The target was an HTH arsR-type domain-containing protein from Subtercola.

Target sequence: MSVSLVGHGDDYAAARAYRALGATSTRVEILRLVLASGEVSAAELMAALALTRNGVHHHLRALTDDGLLLERHTTHPRGSGPITYWRADPDEVLTMLEDLTAHVMSAAHLPTP

Starting minibinder sequence: SKREIEELVREVRRIMREIRRKAEEAERAGDREAREHAERMRRELRRLEEVVRFIERAELPPEMYDVALFLLELALYMARIILRNV

Here is the predicted structure of the unmutated complex.
């Protein structure tokens, strides 16, 4: 495991927020698909993005840990056993976007008066 | 580049205007569920406006252009989703 870059002050807080969001095109695409579909399974993301199972679960775990996705554990619609779906909370995505923007731009995010 | 940032801001704002128009139409539909939906859209719209205004105001150094572009791309996608759910 490579050592992450650390120790550069407030610019690092912005870079960490950018990295924690996983500002790769893949995590953005996952958010797009989830927001567009309402809910997705890992298999649907694997097919849509041409990713491996481990690759998809890596991104889903990161987005879920950051609160942007919510897991729903249920039974497959055809009764074939357990399945997990992920959905986005649009309010949480907007909150993250607001917080990240305020942090990155170094200006106070002013609440509506 | 700064030009790319300005282009994305214009596109996000174009979609935001369409959302505003759709929210006004839903508000005129008159029943409680339609008005609650319109209120939700307008709250989301105000939140997007704050993000966009913040980026426009910030006068970014060039090393932050990639981050600003990322934030605007996400804002653009959120705007498109909000519009689609109208």
């Amino acid at each position: 495991m490579s050592v992450s870059l650390v120790g550069h002050g407030d610019d690092y807080a912005a870079a960490r927020a950018y990295r924690a969001l996983g500002a790769t095109s893949t995590r953005v695409e996952i958010l797009r698909l989830v927001l567009a579909s309402g809910e997705v399974s890992a298999a649907e993301l694997m097919a849509a993005l041409a990713l491996t199972r481990n690759g998809v679960h890596h991104h889903l775990r990161a987005l879920t840990d950051d609160g942007l996705l919510l897991e729903r554990h249920t039974t497959h619609p055809r009764g074939s056993g357990p399945i997990t779906y992920w959905r986005a909370d649009p309010d949480e995505v907007l909150t993250m976007l607001e917080d990240l923007t305020a942090h990155v731009m170094s200006a106070a995010h002013l609440p509506t008066p | 580049s700064k030009r790319e940032i300005e282009e994305l801001v214009r596109e996000v704002r174009r979609i935001m205007r369409e959302i505003r128009r759709k929210a006004e139409e839903a508000e005129r539909a008159g029943d409680r569920e339609a008005r609650e939906h319109a209120e939700r859209m307008r709250r989301e719209l105000r939140r997007l406006e704050e993000v966009v205004r913040f980026i426009e105001r910030a006068e970014l150094p060039p090393e932050m252009y990639d981050v600003a572009l990322f934030l605007l791309e996400l804002a653009l996608y959120m705007a498109r989703i909000i519009l689609r759910n109208v």

All structures and outcomes were computed predictions, and none was confirmed by experiment.

## Round 1

With leucine 71 changed to tyrosine, the binder was predicted to bind less avidly than the template (the best design so far, here the starting one). In helix 3, Leu71 had rested against target Leu97, Leu100 and Thr101. The variant could not be placed reliably, leaving its contacts unknown.

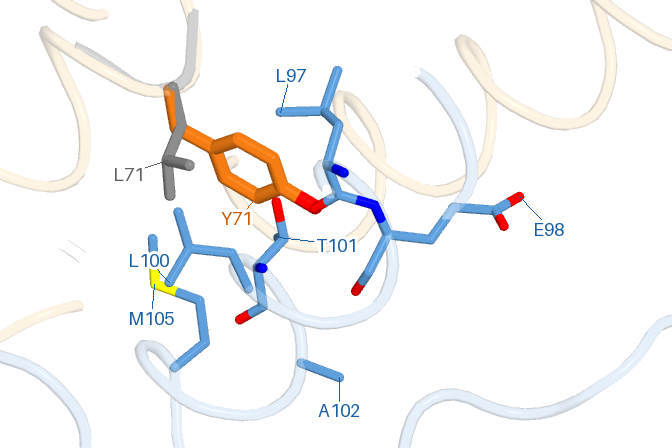
Leucine 71 (gray) to tyrosine (orange), overlaid on the template's pose, with target residues including Leu97, Leu100 and Thr101 in blue. Here and below, any dashes link polar atoms that lie close in one sampled model; the description keeps to bonds found in a majority of the models.

## Round 2

Leucine 71 to glutamate yielded a binder expected to grip less firmly than the template. Its placement was again uncertain, and a charge probably suited this largely nonpolar patch poorly.

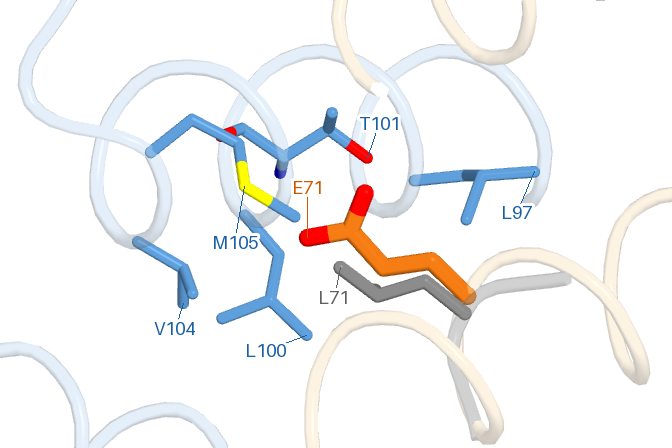
Leucine 71 to glutamate, overlaid on the template's pose, with target Leu97, Leu100 and Thr101.

## Round 3

With phenylalanine 54 changed to leucine, the modelled interaction was favoured, and the variant became the template. This helix 2 position kept contact with target Thr101 and Ala102 but lost Met105, which did not explain the gain.

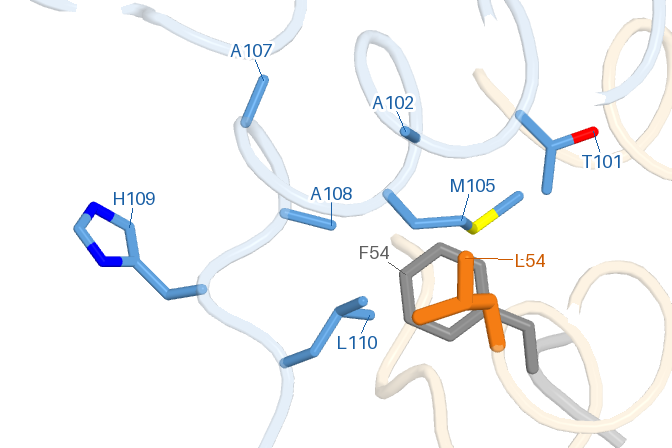
Phenylalanine 54 to leucine, with target Thr101, Ala102 and Met105.

## Round 4

Arginine 47 to tyrosine left predicted affinity on par with the template and was not kept. This helix 2 position lost salt bridges to target Asp91 and Glu98 but still hydrogen-bonded to Thr95. Binder Arg43 took over the pairing with Asp91, possibly compensating.

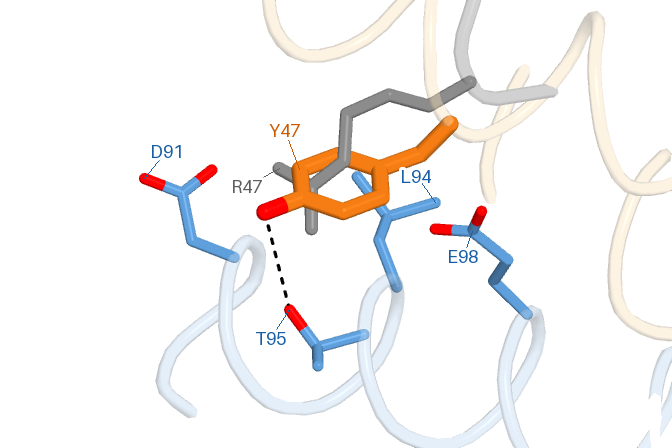
Arginine 47 to tyrosine, with target Asp91, Thr95 and Glu98.

## Round 5

After glutamate 59 to alanine, computed binding remained comparable, and the template stood. Both side chains only grazed the target from a loop, near its Ala108.

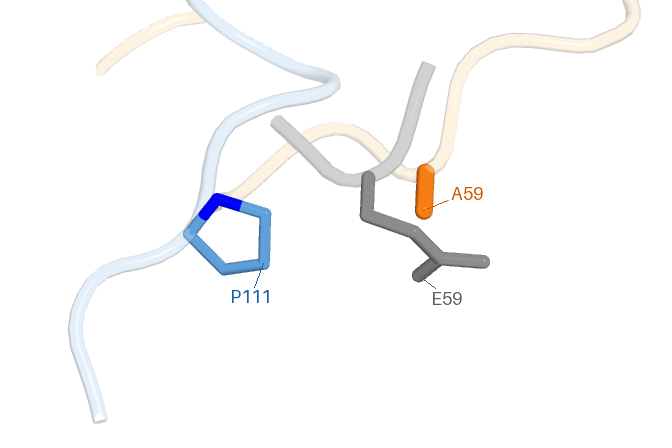
Glutamate 59 to alanine, with target Pro111.

## Round 6

With arginine 84 changed to glutamine, the binder was expected to bind about as avidly as the template, which was retained. Neither side chain made lasting contact with the target from this helix 3 position.

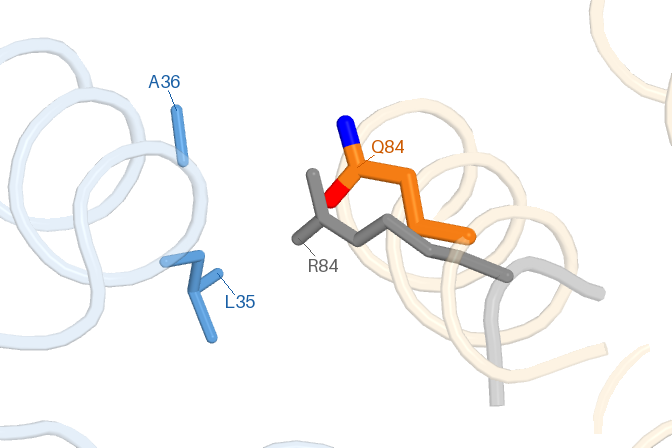
Arginine 84 to glutamine, with target Leu35 and Ala36.

## Round 7

Alanine 58 to tryptophan yielded much the same predicted grip and was not adopted. The larger loop residue lay against target Val104, Met105 and Ala108, but binder Leu48, Ile55 and Leu60 lost contacts, perhaps cancelling any benefit.

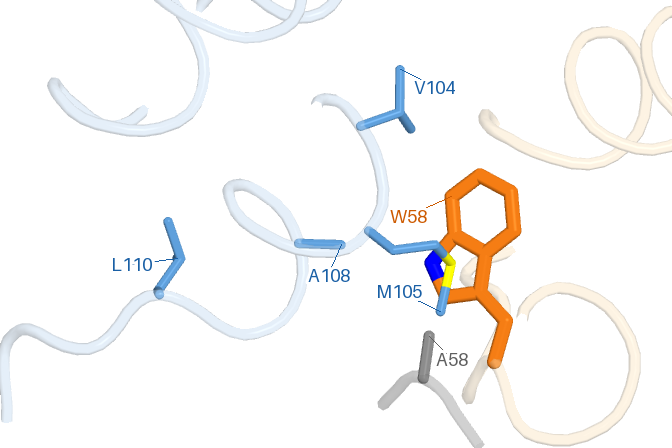
Alanine 58 to tryptophan, with target Val104, Met105 and Ala108.

## Round 8

Changing isoleucine 81 to tyrosine favoured the modelled interaction, and the substitution was carried forward. In helix 3, Ile81 had met only target Leu35. The longer ring also reached Pro90, probably covering more nonpolar surface, and binder Met78 gained contact with target Leu94.

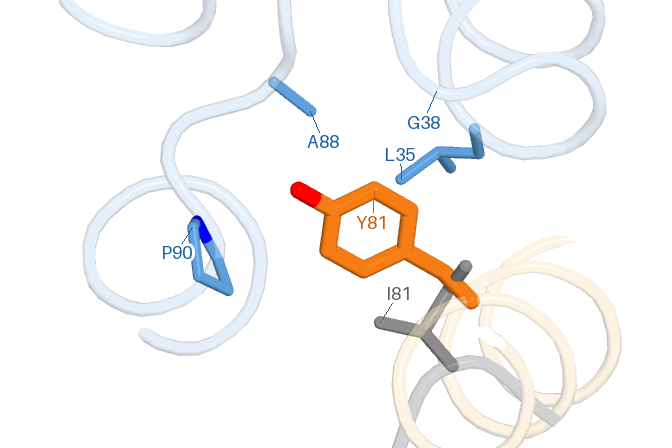
Isoleucine 81 to tyrosine, with target Leu35 and Pro90.

## Round 9

Tyrosine 77 to phenylalanine, together with tyrosine 81 to isoleucine, gave looser predicted binding than the template. Binder residue 77 lost its hydrogen bond to target Arg32 while adding contact with Ala36, and residue 81 no longer reached target Pro90. Undoing round 8 may have been enough to cause the decline, so the effect of Phe77 stayed unresolved.

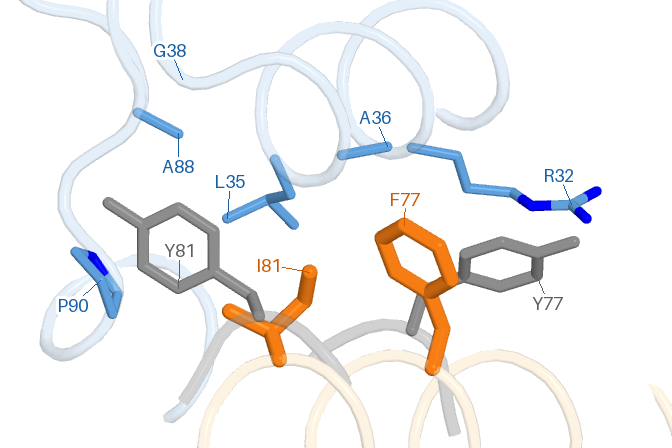
Tyrosine 77 to phenylalanine and tyrosine 81 to isoleucine, with target Arg32, Leu35 and Pro90.

## Round 10

After leucine 71 to lysine, computed binding deteriorated sharply. Lys71 hydrogen-bonded to the backbone of target Leu100 but left Leu97, and binder Val51 and Ile55 lost contacts. As with glutamate, the likely cost was a charge among nonpolar groups.

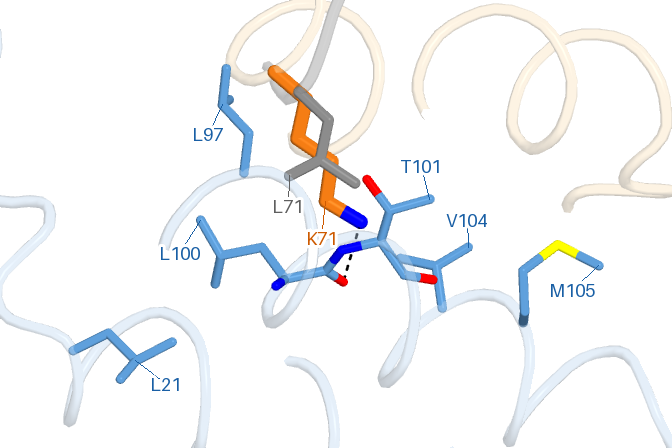
Leucine 71 to lysine, with target Leu97, Leu100, Thr101 and Val104.

## Round 11

With glutamate 73 changed to aspartate, the binder was predicted to bind more avidly and became the template. In helix 3, Glu73 had only brushed target Arg32, whereas Asp73 formed a salt bridge with it, suggesting that the shorter side chain placed the charge better. Binder Arg84 also gained a hydrogen bond to the backbone of target Leu35.

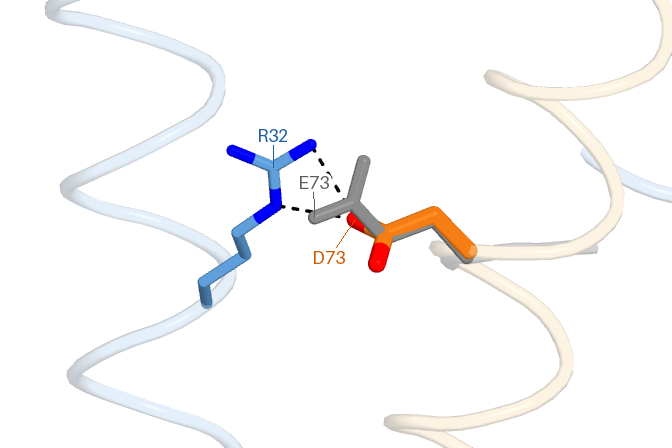
Glutamate 73 to aspartate, with target Arg32.

## Round 12

Leucine 54 to phenylalanine yielded a binder expected to grip about as firmly as the template, so Leu54 stayed. The ring exchanged target Ala102 for Met105, while binder Ile55 lost target Thr101 and Met105. Leucine's advantage in round 3 may have depended on the surrounding sequence.

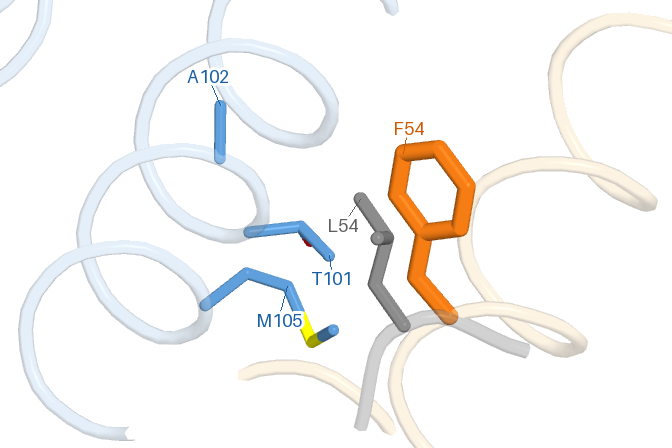
Leucine 54 to phenylalanine, with target Thr101, Ala102 and Met105.

## Round 13

Under the combination of glutamate 44 to asparagine and methionine 78 to threonine, the modelled interaction was favoured, and both entered the template. In helix 2, Asn44 still touched target Leu94. In helix 3, Thr78 kept target Pro90, Val93 and Leu94 but lost Leu35. Removing a negative charge may have helped binder Arg43 form its new salt bridge with target Asp91, but neither substitution was tested alone.

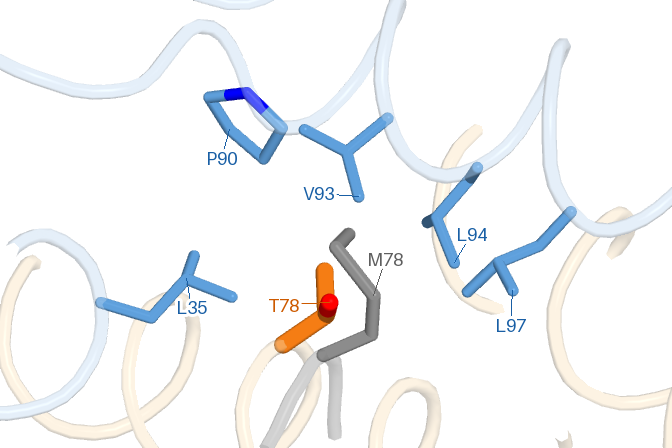
Methionine 78 to threonine, with target Pro90, Val93 and Leu94.

## Round 14

Isoleucine 55 to phenylalanine, with leucine 71 to phenylalanine, made predicted binding far looser than the template's. Both rings kept their predecessors' contacts, and Phe71 added target Leu97, but binder Leu54 and Ala58 lost target Ala102 and Met105, respectively. The extra bulk may have crowded the interface, although neither substitution could be singled out.

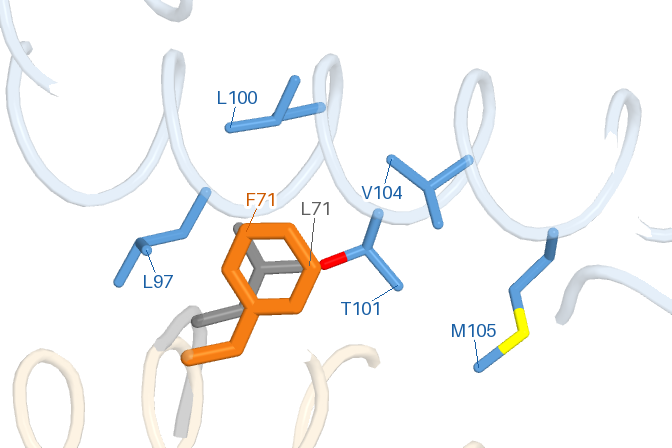
Leucine 71 to phenylalanine, with target Leu97, Leu100 and Thr101.

## Round 15

After tyrosine 81 to leucine, computed binding deteriorated. In the current template, Tyr81 lay against target Leu35, Gly38, Ala88 and Pro90 and hydrogen-bonded to the Ala88 backbone. Leucine scarcely reached them, suggesting that tyrosine's length, and perhaps its hydroxyl, mattered.

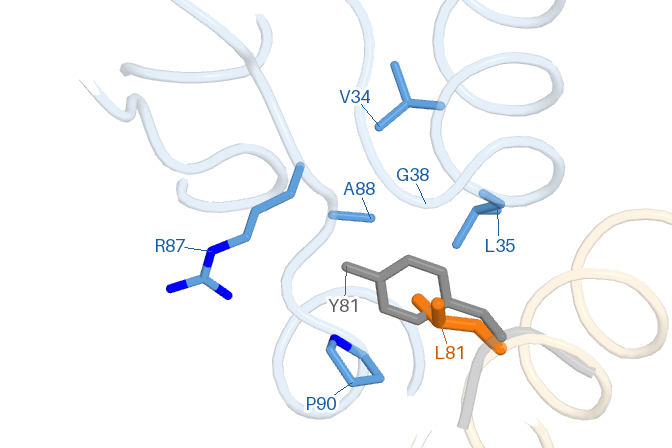
Tyrosine 81 to leucine, with target Leu35, Gly38, Ala88 and Pro90.

## Round 16

With tyrosine 77 changed to serine and isoleucine 82 to leucine, the binder was expected to bind less avidly than the template. Ser77 kept target Leu35 but lost Arg32 and Ala36, whereas binder residue 82 still met target Pro90. Losing the ring was a plausible cause, though it was not isolated.

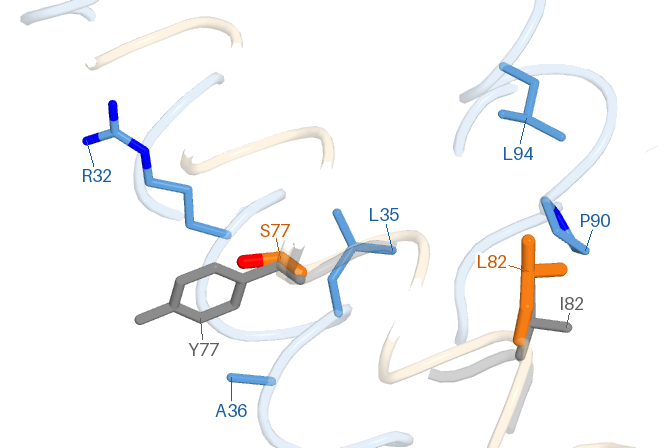
Tyrosine 77 to serine and isoleucine 82 to leucine, with target Arg32, Leu35, Ala36 and Pro90.

## Round 17

Arginine 57 to lysine yielded about the same predicted grip as the template and was not kept. At the end of helix 2, Arg57 had only skimmed target His109, and lysine found no steady partner.

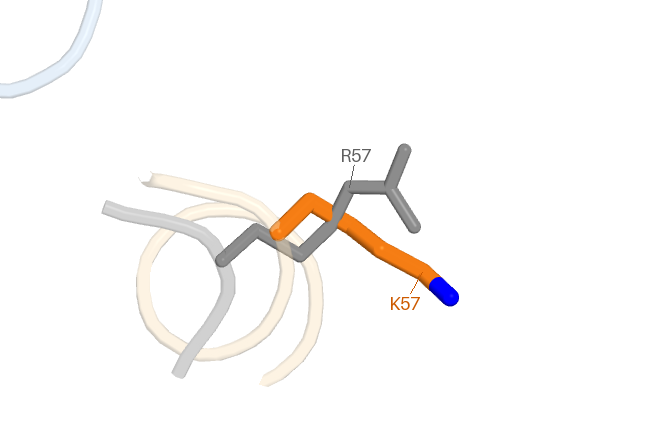
Arginine 57 to lysine, with no target residue close enough to be drawn.

## Final design

The best design came from round 13 and was predicted to bind far better than the start. It carried glutamate 44 to asparagine, phenylalanine 54 to leucine, glutamate 73 to aspartate, methionine 78 to threonine and isoleucine 81 to tyrosine.

Final sequence: SKREIEELVREVRRIMREIRRKAEEAERAGDREAREHAERMRRNLRRLEEVVRLIERAELPPEMYDVALFLLDLALYTARYILRNV

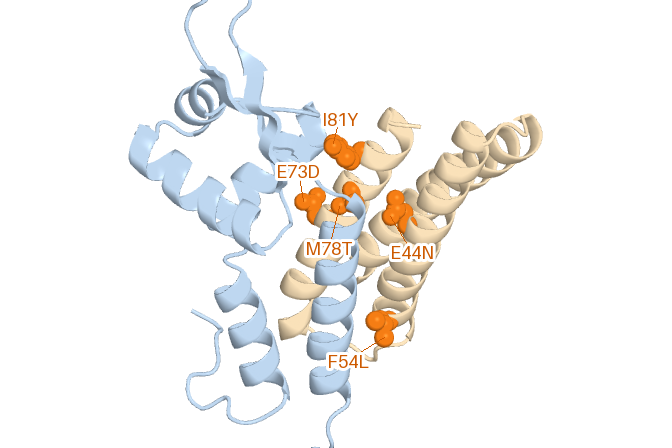
The final complex, with the target pale blue, the binder pale orange and the substituted side chains as orange spheres.

## What the predictions favoured

The predictions favoured medium-sized nonpolar side chains against the target helix running through Leu94 to Met105, supplied by binder Leu48, Val51, Leu54, Ile55, Leu71 and Leu74. Leucine outperformed every replacement tried at position 71, while its edge over phenylalanine at 54 was inconsistent. Binder Val67 and Phe70 covered target Tyr18 but were never varied.

Around target Leu35 and Pro90, the preferred binder residues were tyrosine at 81 and, less certainly, at 77. Aspartate at 73 suited target Arg32, and binder Asn44 and Thr78 were supported only as a pair.

The changes to avoid were charge or tyrosine at 71, phenylalanines at both 55 and 71, and shorter aliphatic residues at 81. The substitutions tried at 47, 57, 58, 59 and 84 made little difference to predicted binding, even when they added contacts.